An antibody Fv against a C_GCAxxG_C_C family protein

A helical methionine, flanked in sequence by a glutamate and a histidine, marks this glutamate-rich site on a C_GCAxxG_C_C family protein from Kiritimatiellota. All structures and binding effects described here were inferred by computation, and none was observed experimentally.

Target sequence, possibly one domain of the protein: MEPLKKTEQLIETGFFSDRDFNCAESVLAAANKTYGWELPHDALKLASGFGGGVGGQELLCGALSGGVMALGKLFVQDRAHESNLIKTIIQEYFDLFEKEMGSNECAPLKEMHRTESEGCLQVIQASTRCLDRIVEKYQAQLNGS

Starting Fv: VH: QVQLTESGPGLVAPSQSLSITCTVSGFTKNSQIVHWVRQPPGKGLEWLVVIAGNGNAKYNSALKSRLSISKDNSKSQVFLKMNSLQTDDTAMYYCARGVYMDYWGQGTTLTVSS VL: DIELTQSPATLSVTPGDSVSLSCRASQSISKRLHWYQQKSHESPRLLIKYVSQSMSGIPSRFSGSGSGTDFTLSINSVETEDFGMYFCQQSESMPLTFGGGTKLEIK

Predicted complex (target, then binder):
């Protein structure tokens, strides 16, 4: 059994700021490094469009979108309809995040949590903290054993 | 179902402090963002402050020096404190939940009178 | 602070009339505008979020439109239960602000 890694700790080291990533890229890239996936660069670009609440539209939070991608990689064996597991996991991930941060939408999250000095760092941190909690809870069902 | 209930002292003298409590009940998938909004008699609505589940808060800058907000997540309670009360602080005080305030309490009346 | 100006201040109508309530923002708020109803001695009730998205249980006679700085709440065929105060509120920036309200009253 591999020891559980903490994606939040990677974010706290400044991983986000050194790479000029948006929130979705930051969370996916941090999970990629934490779990040793070695995703090709082209796979990481799939996250780029989710920044700023999906293309800058301030809709769904980009940090949550990045977490959804990471959780899919972690828990889906073949495809979405293989079971209800991924749907359940995503619902719980959103519930945890919304309980702490108050919304899943980019605009309110920026108004509530963004600072001039750190930008959306707190939002990214919460996304990765919730990701880590979900992984701990569902450890027995991890894909890639 | 989600319910919000305000409780407070009702009548307070000028220069004193107010402490009012919002109790949130019911489970929900919605946000734990809680606002305080007041309404002077016969007047419109004035937003005071918001707090998120992580304790981050944003204050109406016109009142910031006199307001503080805190919460106790274990009791699902949000506390508003207001110092240096004046008669023009007389109003109905509401707590409301969510980004767009989709749930409101019934309000608690504060009267500031000498 | 973003100021919201509601007009008219009062609408006197007969049940069955259709009405429009205006809310104008002092600067662009995109579509981050919400409409509330407050009946006498009651708390505000959210009717419409984000300009045009009706909340669950709101009668279809209520609709919203607009973007940027000019917004409208429309009530097609006013019913007696609709009389009361209507407020707009913006969530584009802090502090959150409300309009001064429009009173819908029986003629």
């Amino acid at each position: 059994m591999e020891p559980l890694k903490k994606t939040e700790q990677l974010i706290e080291t400044g991983f986000f700021s050194d790479r000029d990533f948006n929130c979705a890229e930051s969370v996916l890239a941090a999970a990629n490094k934490t779990y040793g996936w070695e995703l090709p660069h082209d796979a990481l670009k799939l996250a780029s469009g989710f920044g700023g609440g999906v293309g800058g539209q301030e809709l769904l939070c980009g940090a949550l979108s990045g977490g959804v991608m990471a959780l899919g990689k972690l828990f889906v064996q073949d495809r979405a309809h293989e079971s209800n597991l991924i749907k359940t996991i995503i619902q719980e991930y959103f519930d945890l995040f919304e309980k702490e941060m108050g919304s899943n939408e980019c605009a309110p999250l920026k108004e509530m949590h963004r600072t001039e000095s750190e930008g959306c760092l707190q939002v990214i941190q919460a996304s990765t903290r919730c990701l880590d909690r979900i992984v701990e809870k569902y450890q027995a069902q991890l894909n890639g054993s | 179902q989600v319910q919000l209930t305000e409780s407070g002292p009702g009548l307070v003298a000028p220069s004193q402090s107010l402490s009012i409590t919002c109790t949130v009940s019911g489970f929900t998938k919605n946000s734990q963002i809680v606002h305080w909004v007041r309404q002077p008699p016969g007047k419109g609505l004035e937003w005071l402050v918001v707090i998120a589940g992580n304790g981050n808060a944003k204050y109406n800058s016109a009142l910031k020096s006199r307001l503080s907000i805190s919460k106790d997540n274990s009791k699902s309670q949000v506390f508003l404190k207001m110092n240096s009360l004046q008669t023009d602080d007389t109003a109905m005080y509401y707590c409301a939940r969510g980004v767009y305030m989709d749930y409101w309490g019934q309000g608690t009346t504060l009267t500031v009178s000498s | 602070d973003i100021e919201l100006t509601q007009s008219p201040a009062t609408l006197s109508v007969t049940p069955g009339d259709s009405v429009s309530l205006s809310c104008r923002a002092s600067q662009s708020i995109s579509k981050r505008l919400h409409w509330y109803q407050q009946k006498s001695h009651e708390s505000p009730r959210l009717l419409i979020k984000y300009v045009s998205q009706s909340m669950s249980g709101i009668p279809s006679r209520f609709s919203g439109s607009g973007s940027g700085t000019d917004f409208t709440l429309s009530i097609n065929s006013v019913e007696t239960e609709d009389f009361g105060m209507y407020f707009c509120q913006q969530s584009e920036s802090m502090p959150l602000t409300f309009g001064g309200g429009t009173k819908l009253e029986i003629k």

Numbering is sequential along each chain. Antibody residues are marked VH or VL, and all others belong to the target. Each design was built on and compared with the incumbent, the best so far.

1. Arginine in place of VL Ser93, in CDR-L3, was predicted to boost binding. Both side chains only grazed the target's Glu111, and VL Arg32 stopped packing against Glu58, so the contacts did not explain the gain. Added positive charge may have suited the acidic surface. This design became the incumbent.

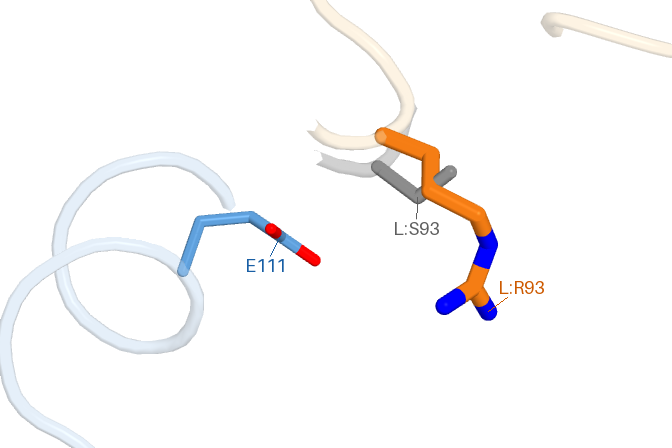
Arginine in place of VL Ser93 near Glu111, with the old side chain gray, the new one orange and target residues blue. These views use one predicted model apiece and draw its polar contacts as dashes; the description keeps to bonds found in a majority of the models.

2. With alanine in place of VH Lys58, in CDR-H2, predicted binding diminished sharply. The lysine had rested against the target's Met112, whereas the variant had no reliable bound position. Losing the long side chain, its charge or both may have been responsible. The lysine stayed.

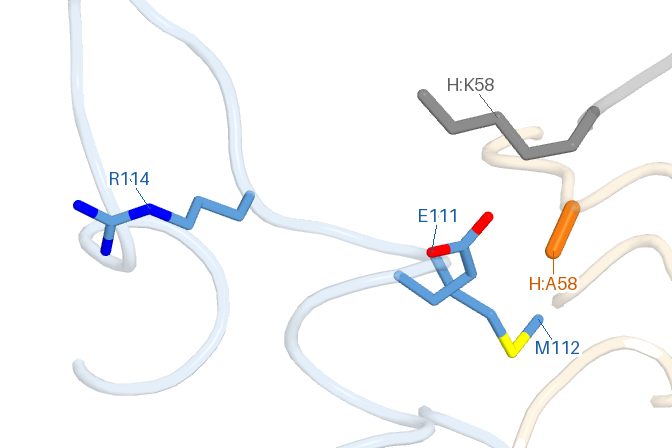
Alanine in place of VH Lys58, beside Glu111, Met112 and Arg114.

3. Tyrosine in place of VH Gln32, alanine in place of VH Ile33 and arginine in place of VH Gly98 were together predicted to boost binding. The glutamine had packed only on the target's Lys99. The tyrosine lay along Asp95, Glu98 and Lys99 and hydrogen-bonded to Asp95, as suits a broad ring with a polar tip. In CDR-H3, the arginine formed a salt bridge with Glu98, where glycine had made no lasting contact. The alanine merely brushed Gly102, on which isoleucine had packed.

   Nearby, VH Ala52 met Met101, VH Gly53 bonded to the Lys99 backbone and VL Arg32 packed on Glu105, while VH Ser31 left Gly102 and VH Lys58 left Met112. All three changes were carried forward, their separate contributions unknown.

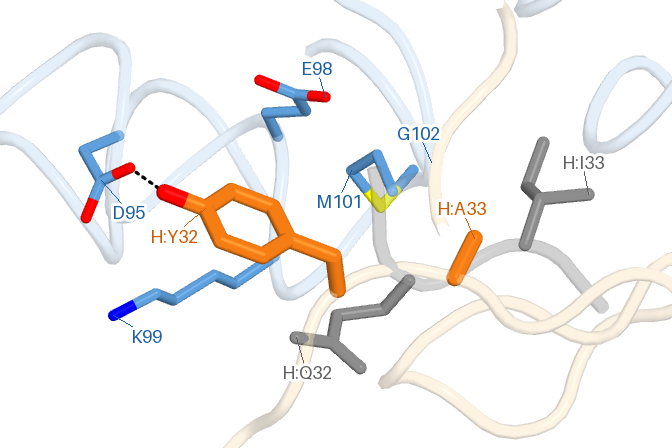
Tyrosine in place of VH Gln32 and alanine in place of VH Ile33, with Asp95, Glu98, Lys99 and Gly102.

4. Aspartate in place of VH Asn30, glutamate in place of VH Tyr32 and lysine in place of VL Arg93 were predicted to diminish binding greatly. No dependable complex emerged. Of the replaced residues, only the tyrosine had made substantial contact, and a carboxylate there could have been repelled by the target's Asp95 and Glu98. The incumbent stood.

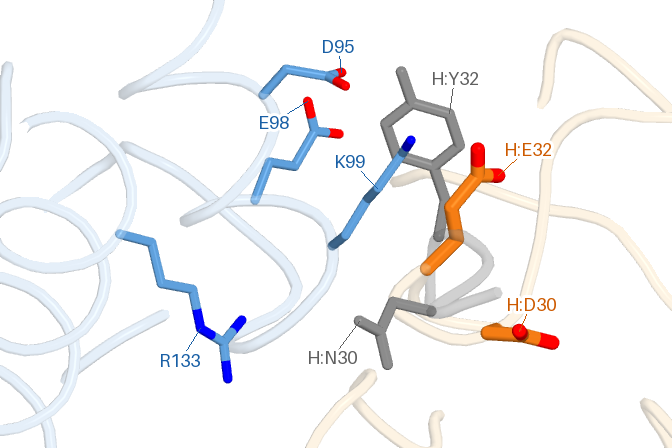
Glutamate in place of VH Tyr32 and aspartate in place of VH Asn30, overlaid on the earlier pose near Asp95, Glu98, Lys99 and Arg133.

5. Arginine in place of VH Tyr32, with isoleucine back in place of VH Ala33, greatly diminished predicted binding. The Fv found no convincing placement. Positive charge might seem suited to the target's Asp95 and Glu98, but perhaps could not substitute for the ring's packing. The isoleucine might also have crowded Gly102 in this setting. Neither was kept.

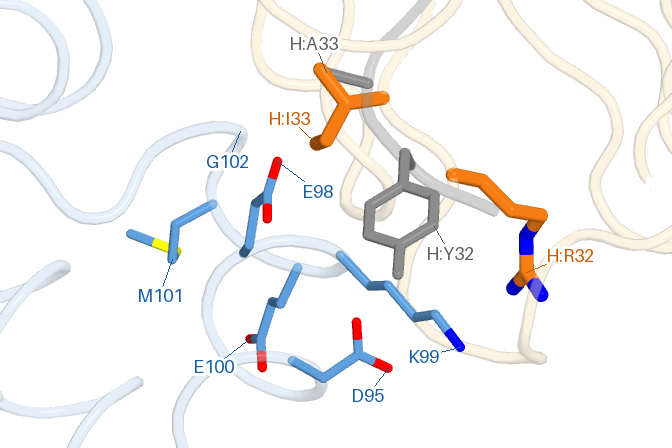
Arginine in place of VH Tyr32 and isoleucine in place of VH Ala33, overlaid on the earlier pose near Asp95, Glu98, Lys99 and Gly102.

6. The next design had histidine in place of VH Thr28, alanine in place of VH Val99 and tyrosine in place of VL Arg93, and was predicted to diminish binding severely. Its docking was uncertain. The threonine had made no steady contact, and the valine and arginine had only skimmed the target's Gly102 and Glu111, respectively, so the contacts offered little explanation. The design was dropped.

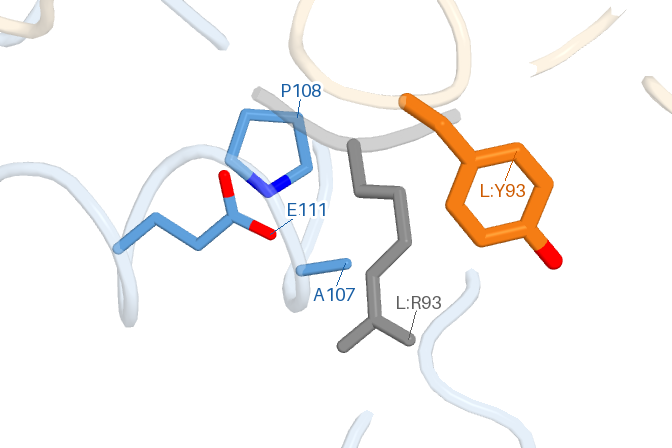
Tyrosine in place of VL Arg93, near Ala107, Pro108 and Glu111.

7. Tyrosine in place of VH Ala52, in CDR-H2, was predicted to diminish binding steeply. The alanine's methyl group had fitted against the target's Met101, and with the ring no credible complex formed. There was probably too little room beside the neighboring backbone hydrogen bonds. Alanine remained.

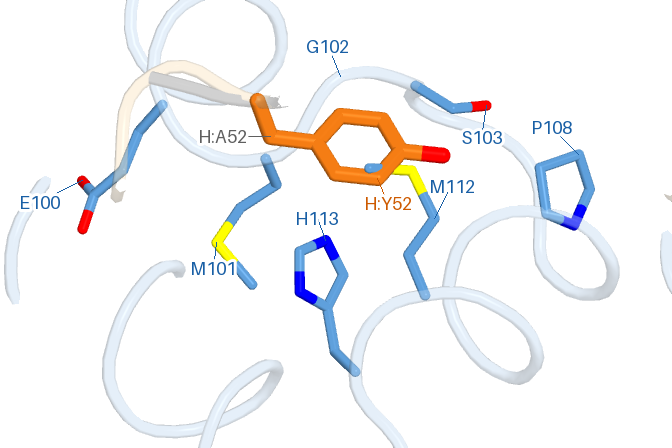
Tyrosine in place of VH Ala52, overlaid on the earlier pose among Met101, Gly102, Met112 and His113.

8. Leucine in place of VH Ala52 and lysine in place of VL Arg32 also diminished predicted binding greatly. The bound arrangement was unresolved. Leucine fitted the suspicion of crowding at the target's Met101, but the CDR-L1 arginine had both packed on and formed a salt bridge with Glu105, which lysine might not reproduce. Both changes were discarded.

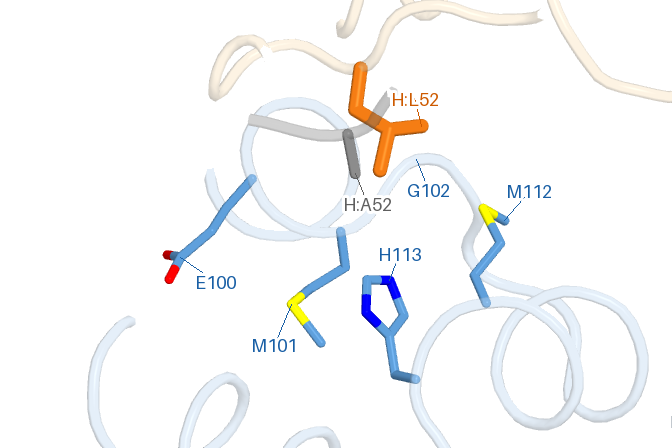
Leucine in place of VH Ala52, beside Met101, Met112 and His113.

9. Histidine in place of VH Asn54, tyrosine in place of VH Arg98 and tryptophan in place of VL Arg32 were predicted to diminish binding drastically. No trustworthy pose resulted. The asparagine had bonded to the target's Glu100, backbone to backbone, and the arginines had paired with Glu98 and Glu105. Trading those charges for bulky neutral rings was a plausible cause. The incumbent was retained.

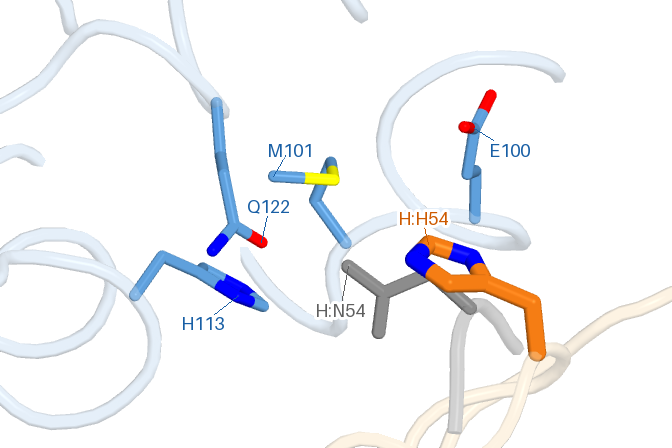
Histidine in place of VH Asn54, overlaid on the earlier pose near Glu100, Met101, His113 and Gln122.

10. With asparagine in place of VH Gly53 and aspartate in place of VH Asn54, predicted binding was much diminished. The Fv lacked a well-defined position. The original pair had made backbone hydrogen bonds to the target's Glu100, the glycine also to Lys99. Such a close approach may need glycine's compactness and flexibility, and may not suit an acid near Glu100. The original loop stayed.

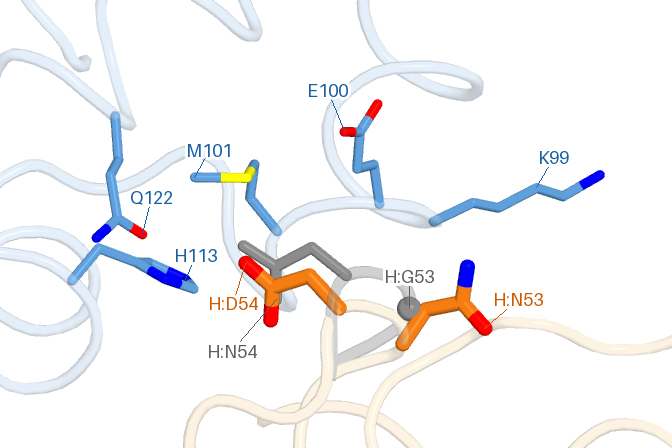
Aspartate in place of VH Asn54 and asparagine in place of VH Gly53, with Lys99, Glu100 and His113.

11. Lysine in place of VH Tyr32, serine in place of VH Asn54 and asparagine in place of VL Arg93 were predicted to diminish binding heavily. The complex could not be modelled with confidence. Again a flexible, charged side chain had replaced the ring lying along the target's Asp95, Glu98 and Lys99, although the other changes could have contributed. None was adopted.

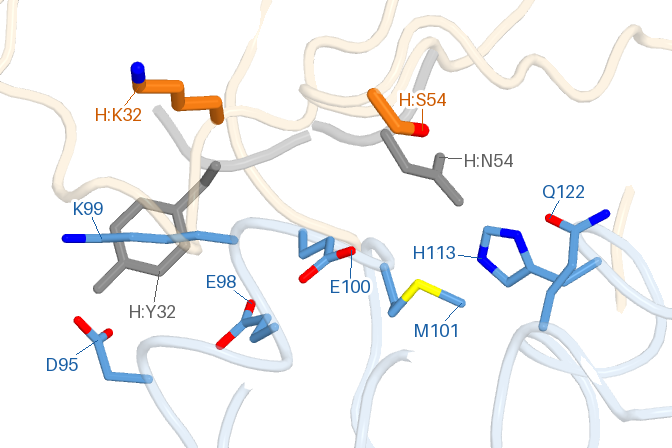
Serine in place of VH Asn54 and lysine in place of VH Tyr32, overlaid on the earlier pose near Asp95, Glu98, Lys99 and Glu100.

12. Arginine in place of VH Ser31, threonine in place of VH Asn54 and alanine in place of VH Arg98 were predicted to diminish binding. The Fv shifted. Where serine had grazed the target's Lys99, arginine packed on Glu100 and Arg129, bringing like charges together. Threonine exchanged the Glu100 backbone bond for packing on Met101, His113 and Gln122 and a hydrogen bond to His113. Alanine touched Lys99, but the Glu98 salt bridge was gone.

    VH Tyr32 also lost its bond to Asp95 and its packing on Glu98, and VH Val50 left Met112. New backbone-directed bonds from VH Ala33 and VH Asn56 apparently did not compensate, and the design was set aside.

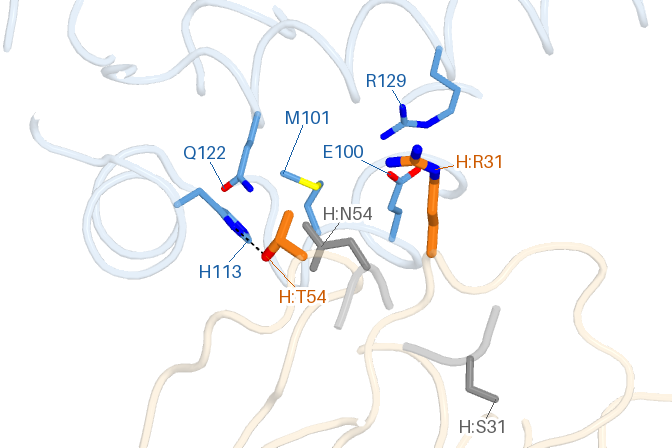
Threonine in place of VH Asn54 and arginine in place of VH Ser31, with Glu100, His113, Gln122 and Arg129.

13. Isoleucine in place of VH Val99 and phenylalanine in place of VL Met94 were predicted to boost binding. Valine had only brushed the target's Gly102, whereas the longer isoleucine packed on Pro108. Phenylalanine gave up methionine's contact with Met112 to lie against Pro108 and Glu111, keeping the backbone hydrogen bond to Glu111. Covering the nonpolar proline ring from both CDR3 loops plausibly helped.

    In addition, VH Ala52 reached Met112, VH Lys58 bonded to the Glu111 backbone and VL Tyr50 packed on Glu105. The pair entered the incumbent together.

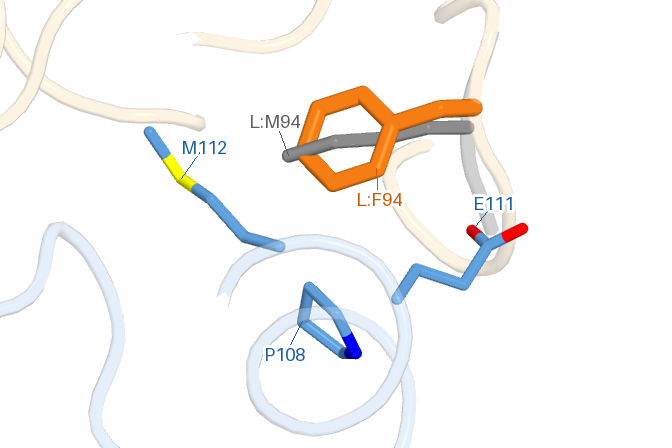
Phenylalanine in place of VL Met94, beside Pro108, Glu111 and Met112.

14. Phenylalanine in place of VH Val50 and glutamine in place of VL Arg32 diminished predicted binding substantially. The ring packed on the target's Met112 as valine had, but VH Ala52 lost its contact there. Glutamine still touched Glu105 but lacked arginine's salt bridge to it and hydrogen bond to the Glu58 backbone. VL Tyr50 also left Glu105. Lost charge pairing, added bulk or both could account for this, and neither change was kept.

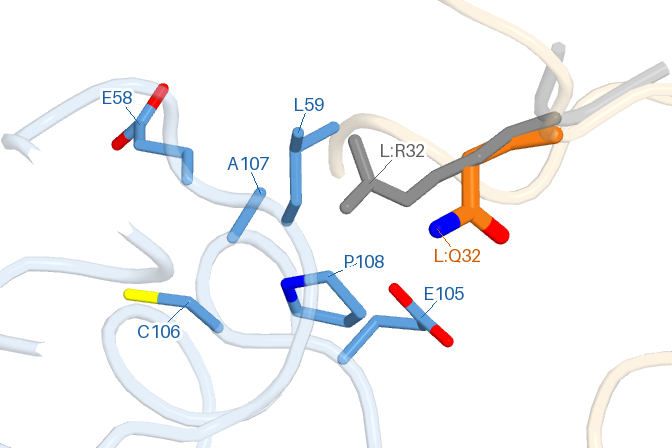
Glutamine in place of VL Arg32, near Glu58, Leu59 and Glu105.

15. Aspartate in place of VH Asn30, histidine in place of VH Tyr32 and tyrosine in place of VL Ser30 were predicted to diminish binding. Histidine kept the hydrogen bond to the target's Asp95 and the packing on Glu98 and Lys99, but no longer packed on Asp95. Aspartate, like asparagine, skimmed Lys99, though it lost a faint touch on Arg133. The new tyrosine packed on Leu59, which serine had hardly reached. VH Arg98 gained a salt bridge with Asp95, while VH Lys58 lost its bond to Glu111. These mixed effects identified no single cause, and the incumbent stood.

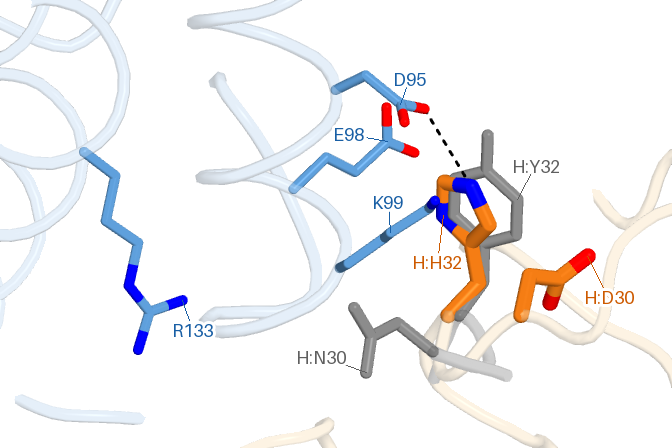
Histidine in place of VH Tyr32 and aspartate in place of VH Asn30, with Asp95, Glu98, Lys99 and Arg133.

Design 13 was the best overall, with a confidently modelled interface and far better predicted binding than the start. It carried VH Tyr32, Ala33, Arg98 and Ile99, with VL Arg93 and Phe94.

Final Fv: VH: QVQLTESGPGLVAPSQSLSITCTVSGFTKNSYAVHWVRQPPGKGLEWLVVIAGNGNAKYNSALKSRLSISKDNSKSQVFLKMNSLQTDDTAMYYCARRIYMDYWGQGTTLTVSS VL: DIELTQSPATLSVTPGDSVSLSCRASQSISKRLHWYQQKSHESPRLLIKYVSQSMSGIPSRFSGSGSGTDFTLSINSVETEDFGMYFCQQSERFPLTFGGGTKLEIK

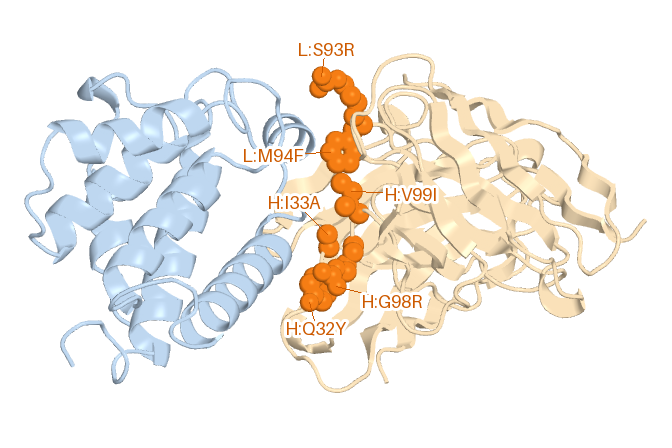
The final complex, with the target pale blue, the binder pale orange and side chains that differ from the start as orange spheres.

The predictions favored arginines facing the target's glutamates: VH Arg98 at Glu98, VL Arg32 at Glu105 and VL Arg93, which in the final model paired with Glu58 while VL Glu92 sat close to that same acid. They favored tyrosine at VH position 32, along Asp95, Glu98 and Lys99, and hydrophobic cover for Pro108 from VH Ile99 and VL Phe94.

In CDR-H2, they favored compact side chains: VH Val50 against Met112, and VH Ala52 against both Met101 and Met112. VH Gly53 and VH Asn54 supplied backbone bonds to the Lys99–Glu100 stretch, VH Asn56 offered a polar amide to His113 and Gln122, and VH Lys58 reached the Glu111 backbone.

The predictions argued most directly against tyrosine at VH position 52 and alanine at VH position 58. On the weaker evidence of combined changes, they also disfavored replacing VH Tyr32 with a charged residue, altering VH Gly53 or VH Asn54, and removing the arginines that paired with the target's glutamates.